# Mutating a minibinder against a bacterial DNA polymerase beta domain protein

The starting design was a helical minibinder of 93 residues, seated against an acidic helix of its target, a bacterial DNA polymerase beta domain protein region. Every structure and binding outcome here is a prediction drawn from a modeled interface, and none was measured.

Target sequence: MLDLSPTEQAEIREILARILPEKTEAWVFGSRATSRARRFSDLDLLIRADAPLSFGMLAELEEAFSESDLPFRVDVVDAHRISDEFRAHITAELQHFPVNAGGR

Starting design: PPGETRWERLQDRVAEAAGSDSPEARRLRRRLYEVLARQLRHAISGGMLDEFEAWLAEERAFVRRLIGGTDPRVEAVFDRIEREIAEARRRLQ

Computed backbone of the complex, before any changes:
Amino acid sequence: MLDLSPTEQAEIREILARILPEKTEAWVFGSRATSRARRFSDLDLLIRADAPLSFGMLAELEEAFSESDLPFRVDVVDAHRISDEFRAHITAELQHFPVNAGGR
Amino acid sequence: PPGETRWERLQDRVAEAAGSDSPEARRLRRRLYEVLARQLRHAISGGMLDEFEAWLAEERAFVRRLIGGTDPRVEAVFDRIEREIAEARRRLQ
């Protein structure tokens, strides 16, 4: 169970679908995946596309979330670009976030 | 215009404000720094400092083209990130 309202989930999904490649997967980790979030806690997203996200695409996501109506920051992490140690640290807490990346 | 990313638009606005130290110009440069610093954090945790440095150089060149030259305050943003790259490399040795 994700600590995100339906409205918040819809807005996150819209941004991810608009920017990310088709067939991208997403997960929530950190405080919002472990029922420790406060109202304004950051949202931590792990993203996996077929290929690593470019730094430009990551910058675009950051700007899109910054300009959104979300009351918190969104930190996007690329599953292709994390260390083995970091992956091991978060694996047990991952909660799937359904994303319909823009259809083509 | 359609197809322009929000990241590209931020860079356009930074370049349009080049030569100014208005509150808006300062806000745009701060936001530029914040985005670049966050991408550096991703590069550190992913072991991608070489790739980030190459990307940073491309983005710096892009902003210089938009300005049609250099602006010392914008250059200071990129210089700060480059110093942070150097610091990160030292910590990894």

The binder's first helix began beside target Glu60, Glu63 and Glu67. Its second helix formed salt bridges with target Glu62, Glu63 and Asp75, and the following loop reached target Arg81. Binder Ala43, Phe52 and Trp55 gathered around target Phe55. Each design below was compared with its parent sequence, the best one up to that point.

## T5N and F52W

With T5N and F52W, the binder was expected to bind about as tightly as before. In the loop before the first helix, binder Asn5 kept threonine's contact with target Glu60 and added a hydrogen bond, but binder residues 6 and 7 lost their backbone bonds to that glutamate. In the third helix, binder Trp52 met target Phe55 as phenylalanine had. Gains and losses may have canceled, and neither mutation was kept.

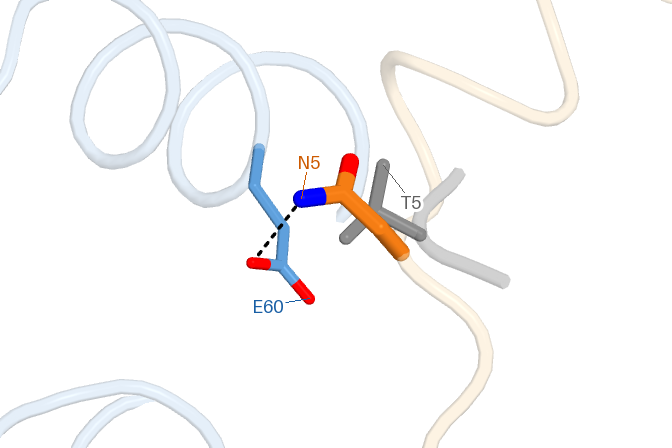
T5N beside target Glu60, with the old side chain in gray, the new one in orange and the target in blue. Throughout, dashed lines are the polar contacts of just the one model drawn; the text goes by what most predictions agree on, which may be fewer bonds.

## M48S

With M48S, the binder's predicted hold on the target tightened greatly. The loop methionine had rested against target Arg81, whereas serine hydrogen-bonded to it. Binder Glu51 also gained a salt bridge to that arginine and a contact with target Phe55. A small polar side chain probably suited the charged neighbor and left room for the glutamate to approach. M48S entered the parent sequence.

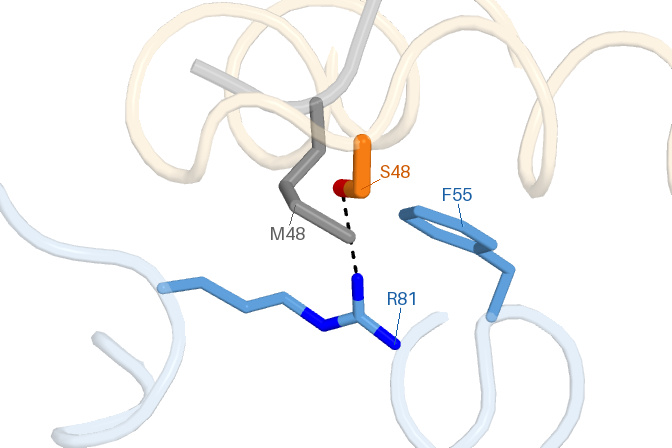
M48S with target Phe55 and Arg81.

## R38Y

R38Y, compared with the parent sequence, was predicted to reduce affinity sharply. From the second helix, binder Arg38 had formed salt bridges with target Glu62 and Asp75. Tyrosine still touched both and hydrogen-bonded to the backbone of target Val76, but a neutral ring apparently could not replace a positive charge between these acids. The mutation was dropped.

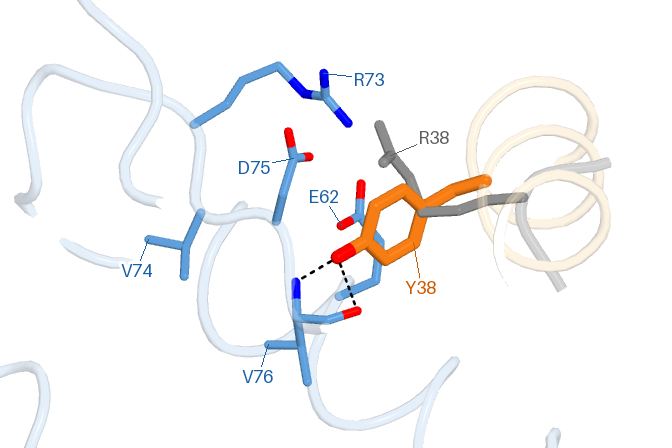
R38Y among target Glu62, Arg73, Asp75 and Val76.

## R6A

For the R6A variant, predicted binding improved. At the start of the first helix, binder Arg6 had formed a salt bridge with target Glu67, but it also lay near the positive charge of target Arg18. Alanine gave up the bridge while keeping the backbone hydrogen bond to target Glu60 and contacts with target Glu63 and Ala64. Target Glu60 also gained a hydrogen bond from binder Thr5 and a contact with binder Trp7. Less repulsion and better seating may explain the gain, and R6A was carried forward.

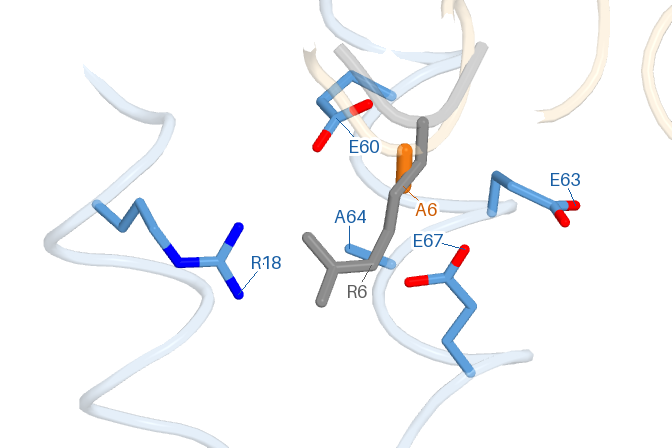
R6A with target Arg18, Glu60, Glu63, Ala64 and Glu67.

## L10H

The computed verdict on L10H was reduced binding. Binder Leu10, in the first helix, had leaned on target Glu63. Histidine met target Gly56 instead, and the binder shifted, losing the hydrogen bonds from its Thr5 and Ala6 to target Glu60. The more polar ring probably fitted poorly in leucine's place, and new contacts nearby did not make up for it. Leucine stayed.

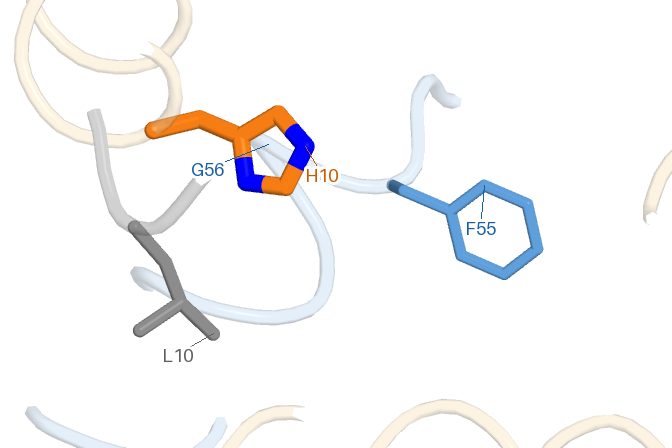
L10H near target Phe55 and Gly56, with the old binder laid onto the new pose.

## Q39F

With Q39F, the binder was expected to bind far less tightly. Binder Gln39, in the second helix, had touched target Leu58 and Ala59. Phenylalanine kept those neighbors and also reached target Phe55 and Glu62, while binder Arg31 lost a hydrogen bond to target Ser66. These contacts do not readily explain so large a loss, though crowding an acid with a nonpolar ring may be costly. Glutamine was retained.

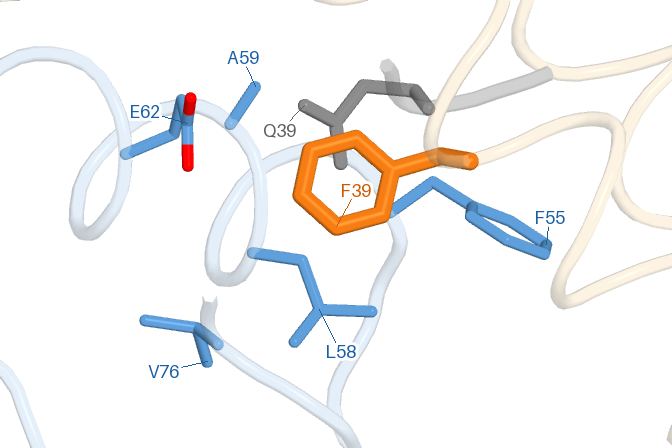
Q39F with target Phe55, Leu58, Ala59 and Glu62.

## A6R and W7N

With A6R and W7N, the modeled hold on the target loosened greatly. Binder Ala6 and Trp7 had both made backbone hydrogen bonds to target Glu60, and the tryptophan had lain against target Ala59. Neither replacement kept a steady contact, and binder Thr5 and Arg9 also let go of the target. Restoring arginine undid an earlier gain, and the size of the drop suggests that losing the aromatic ring hurt too, though W7N was not tried alone. Both were discarded.

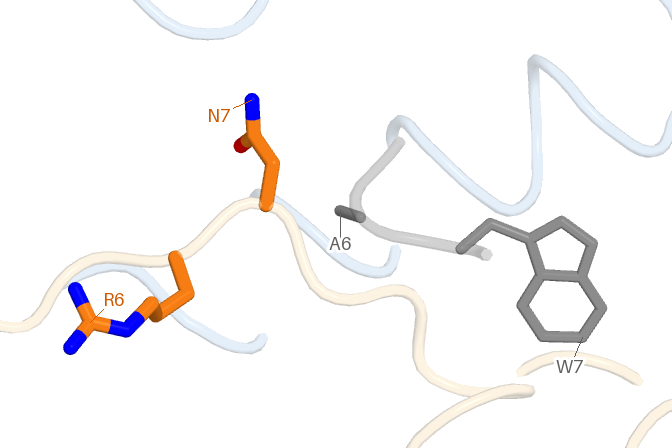
A6R and W7N, with the old binder laid onto the new pose and no target residue close enough to draw.

## R38K

R38K was predicted to enhance affinity over the parent sequence. Lysine preserved the salt bridges to target Glu62 and Asp75 and, unlike arginine, did not sit close to target Arg73. Read alongside R38Y, this suggests that the site favors a positive charge that reaches the acids while avoiding the neighboring like charge. R38K was kept, although binder Arg31 lost its hydrogen bond to target Ser66.

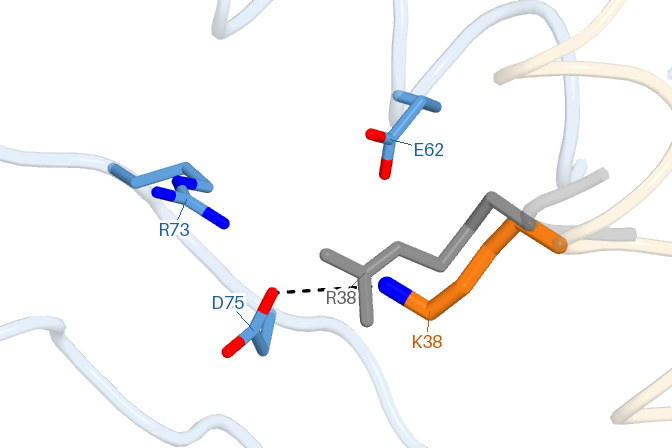
R38K with target Glu62, Arg73 and Asp75.

## D12R and H42T

For the variant with D12R and H42T, computed binding improved. Binder position 12, in the first helix, had no steady target contact before or after. In the second helix, binder His42 had touched target Leu58, whereas threonine met target Phe55 and Arg81. Binder Lys38 also gained a hydrogen bond to the backbone of target Val76.

The contact changes lay around the threonine, but D12R made the binder more positive, which could help against an acidic surface. Neither can take sole credit, and both joined the parent sequence.

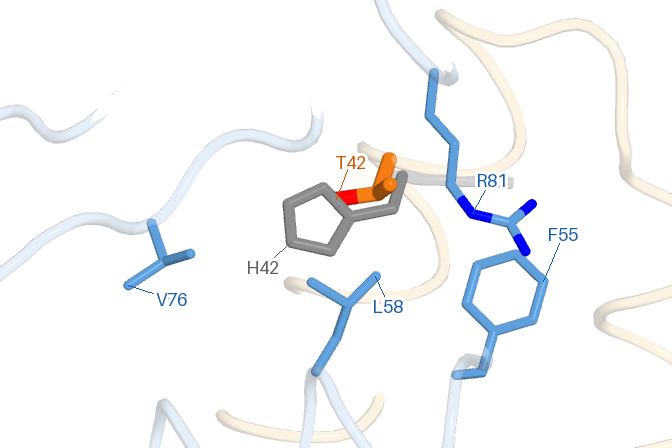
H42T with target Phe55, Leu58, Val76 and Arg81.

## T42Q

The predicted verdict on T42Q was essentially unchanged binding. The longer glutamine stayed against target Arg81 and traded threonine's contact with target Phe55 for hydrogen bonds to the target backbone at Val76 and Asp78. Polar bonding apparently offset the lost packing, and threonine remained.

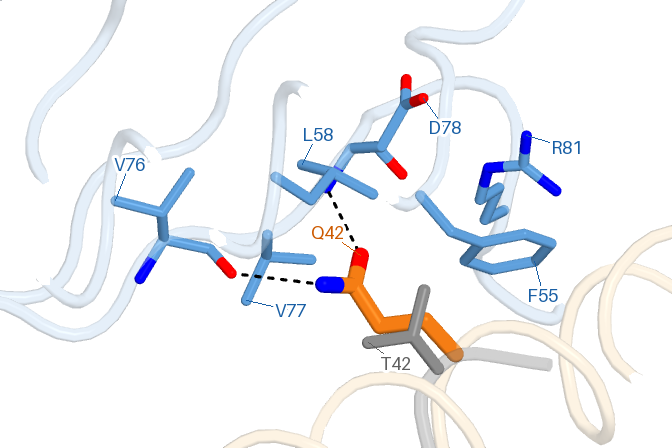
T42Q with target Phe55, Val76, Asp78 and Arg81.

## R9S

With R9S, the binder was expected to bind about as tightly. Binder Arg9, in the first helix, had formed a salt bridge with target Glu67, while serine made no lasting contact. Binder Arg13, a helical turn along, took over the bridge, which probably cushioned the loss. The parent sequence did not change.

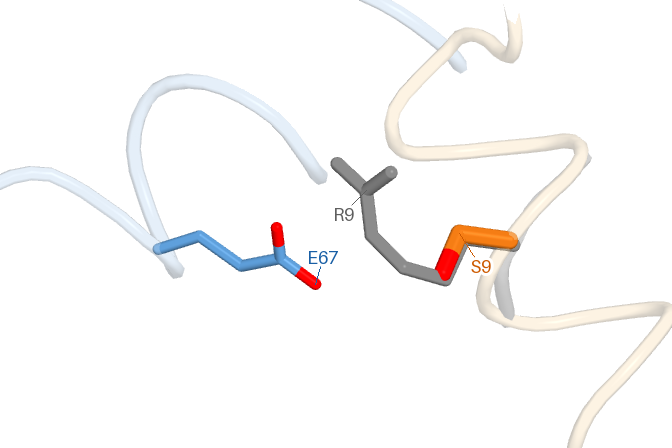
R9S with target Glu67.

## T5S and A6H

With T5S and A6H, the binder's predicted hold was much the same. Binder Ser5 retained a hydroxyl group and, like threonine, hydrogen-bonded to target Glu60. Binder His6 kept alanine's contacts, added a hydrogen bond to the same glutamate and reached target Glu67. The wider contact brought no evident benefit, and the pair was not adopted.

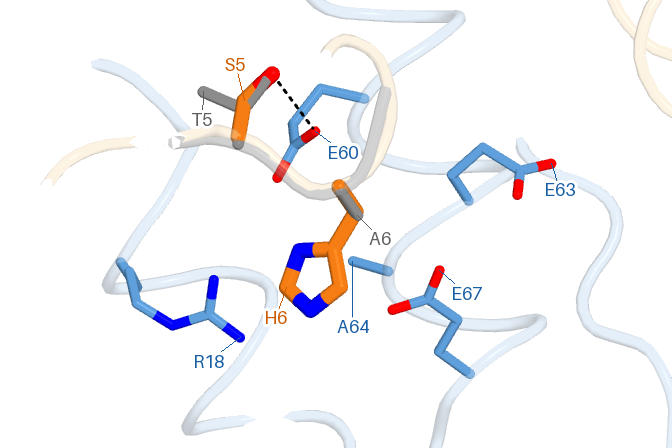
T5S and A6H with target Arg18, Glu60, Glu63, Ala64 and Glu67.

## F62R

F62R, compared with the parent sequence, was predicted to preserve affinity. This position in the binder's third helix made no steady target contact as either phenylalanine or arginine, which probably explains why such a large chemical change mattered so little. Phenylalanine stayed.

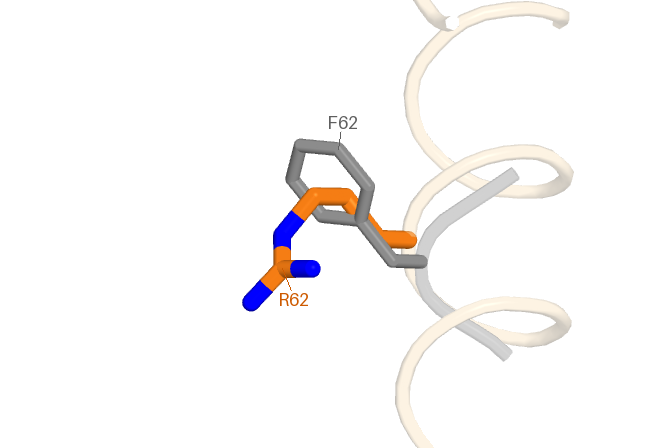
F62R on the binder, with no target residue near enough to draw.

## L10P

For the L10P variant, modeled binding deteriorated severely. The binder took a different pose, with proline against target Gly56, Met57 and Glu60 in place of leucine's contact with target Glu63. Proline lacks the backbone hydrogen used in helical bonding, so it may have distorted the first helix as well as removing leucine's packing. The design was set aside.

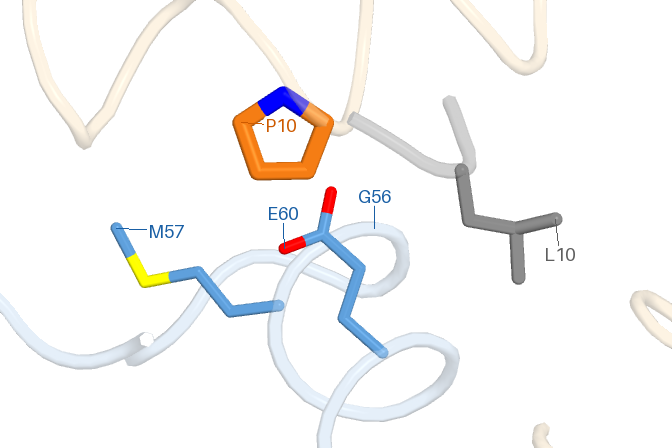
L10P near target Gly56, Met57 and Glu60, with the old binder laid onto the new pose.

## A6Y

The computed verdict on A6Y was roughly unchanged binding. Tyrosine kept the backbone hydrogen bond to target Glu60 and spread along the target helix as far as Glu67. Meanwhile, binder Thr5 lost its hydrogen bond and binder Arg9 its salt bridge, perhaps offsetting the added packing. Alanine stayed, but room for a ring suggests that arginine's drawback here had been something other than bulk.

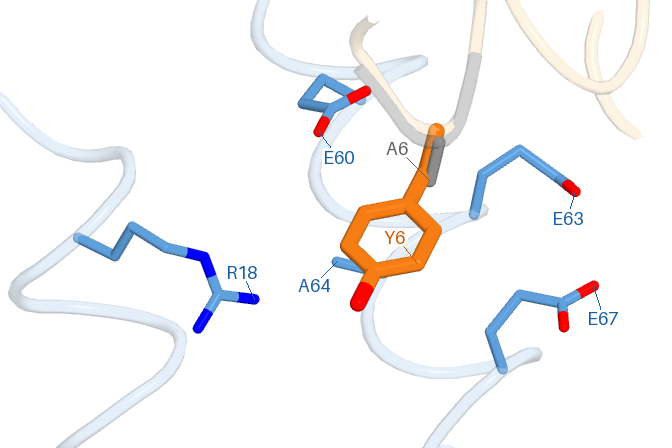
A6Y with target Arg18, Glu60, Glu63, Ala64 and Glu67.

## A6S

With A6S, the binder was expected to bind about as well as the parent sequence. Serine lost alanine's contact with target Ala64 and hydrogen-bonded to target Glu67, while the backbone bond to target Glu60 persisted. New hydrogen bonds often gain little because they replace bonds to water, which may apply here. A6S was not kept.

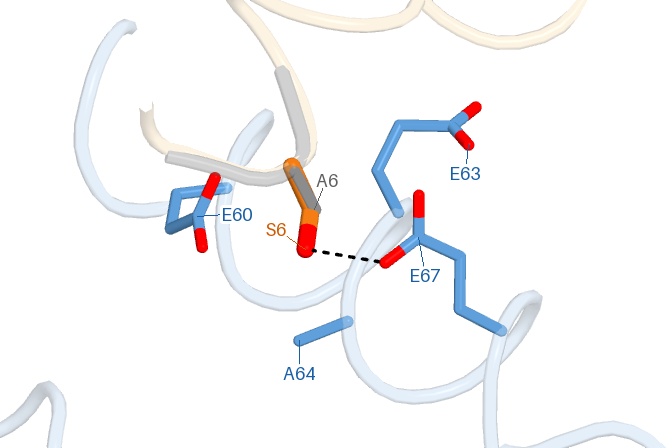
A6S with target Glu60, Glu63, Ala64 and Glu67.

## L10N

With L10N, the predicted hold on the target loosened drastically. Asparagine lost leucine's contact with target Glu63 and only grazed target Ser54. The binder shifted, its Trp7 no longer lay against target Glu60, and its Lys38 lost the salt bridge to target Glu62. As with histidine and proline, the movement suggests that leucine's nonpolar shape helped set the binder's position. Leucine was retained.

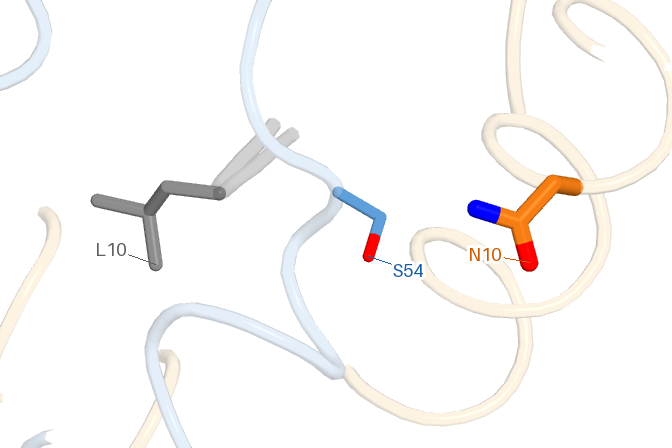
L10N near target Ser54, with the old binder laid onto the new pose.

## A6T

A6T was predicted to leave affinity about level with the parent sequence. Threonine kept alanine's contacts, added a hydrogen bond to target Glu60 and touched target Glu67, while binder Thr5 lost its packing against target Glu60. The backbone bond again survived a change of side chain, which may explain the tolerance. Alanine remained.

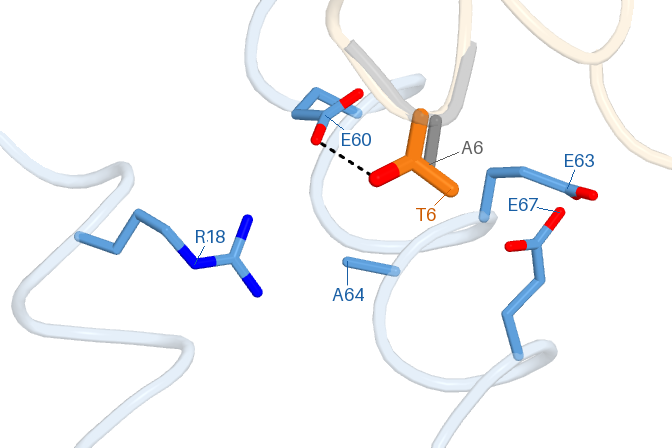
A6T with target Arg18, Glu60, Glu63, Ala64 and Glu67.

## W7F

For the W7F variant, predicted binding persisted largely unchanged. Phenylalanine gave up tryptophan's packing against target Glu60 but kept the backbone hydrogen bond to it and the contact with target Ala59. A smaller aromatic ring therefore seemed sufficient at this point in the first helix. With no clear gain, tryptophan stayed.

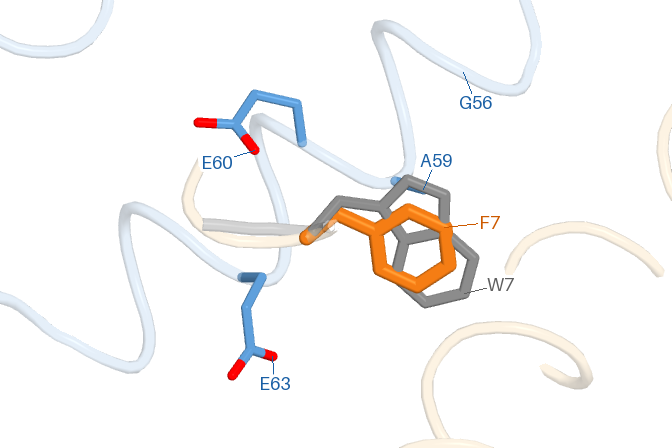
W7F with target Gly56, Ala59, Glu60 and Glu63.

## The final design and what the predictions favor

The best design carried R6A, D12R, R38K, H42T and M48S. It had a confidently modeled interface and was predicted to bind far better than the starting design.

Final sequence: PPGETAWERLQRRVAEAAGSDSPEARRLRRRLYEVLAKQLRTAISGGSLDEFEAWLAEERAFVRRLIGGTDPRVEAVFDRIEREIAEARRRLQ

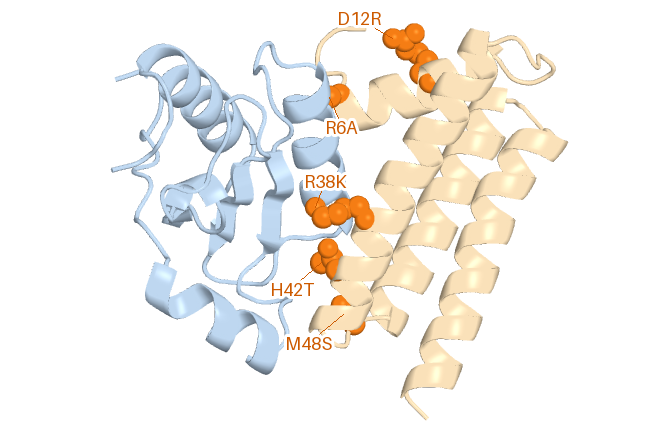
The whole final complex, with the target in pale blue, the binder in pale orange and the side chains that differ from the start as orange spheres.

Along the target's acidic helix, the predictions favor backbone hydrogen bonds from binder positions 6 and 7 to target Glu60, an aromatic ring at binder position 7 against target Ala59, and leucine at binder position 10 against target Glu63. Binder position 6 accepted alanine, serine, threonine, tyrosine and, alongside T5S, histidine.

Further along the binder, they favor a positive charge at position 38 between target Glu62 and Asp75, with lysine ahead of arginine. They also favor a small polar residue at binder position 48, where serine joined binder Glu51 in engaging target Arg81. Threonine and glutamine served about equally at binder position 42, while binder Ala43, Phe52 and Trp55 supplied nonpolar surroundings for target Phe55.

On the binder, the predictions argue against histidine, asparagine or proline at position 10, tyrosine at 38, phenylalanine in place of Gln39, and arginine at 6, especially together with asparagine at 7. Extra contacts alone often brought no predicted benefit. The favored designs kept the first helix seated and paired with the target's acids while holding positive charges clear of target Arg18 and Arg73.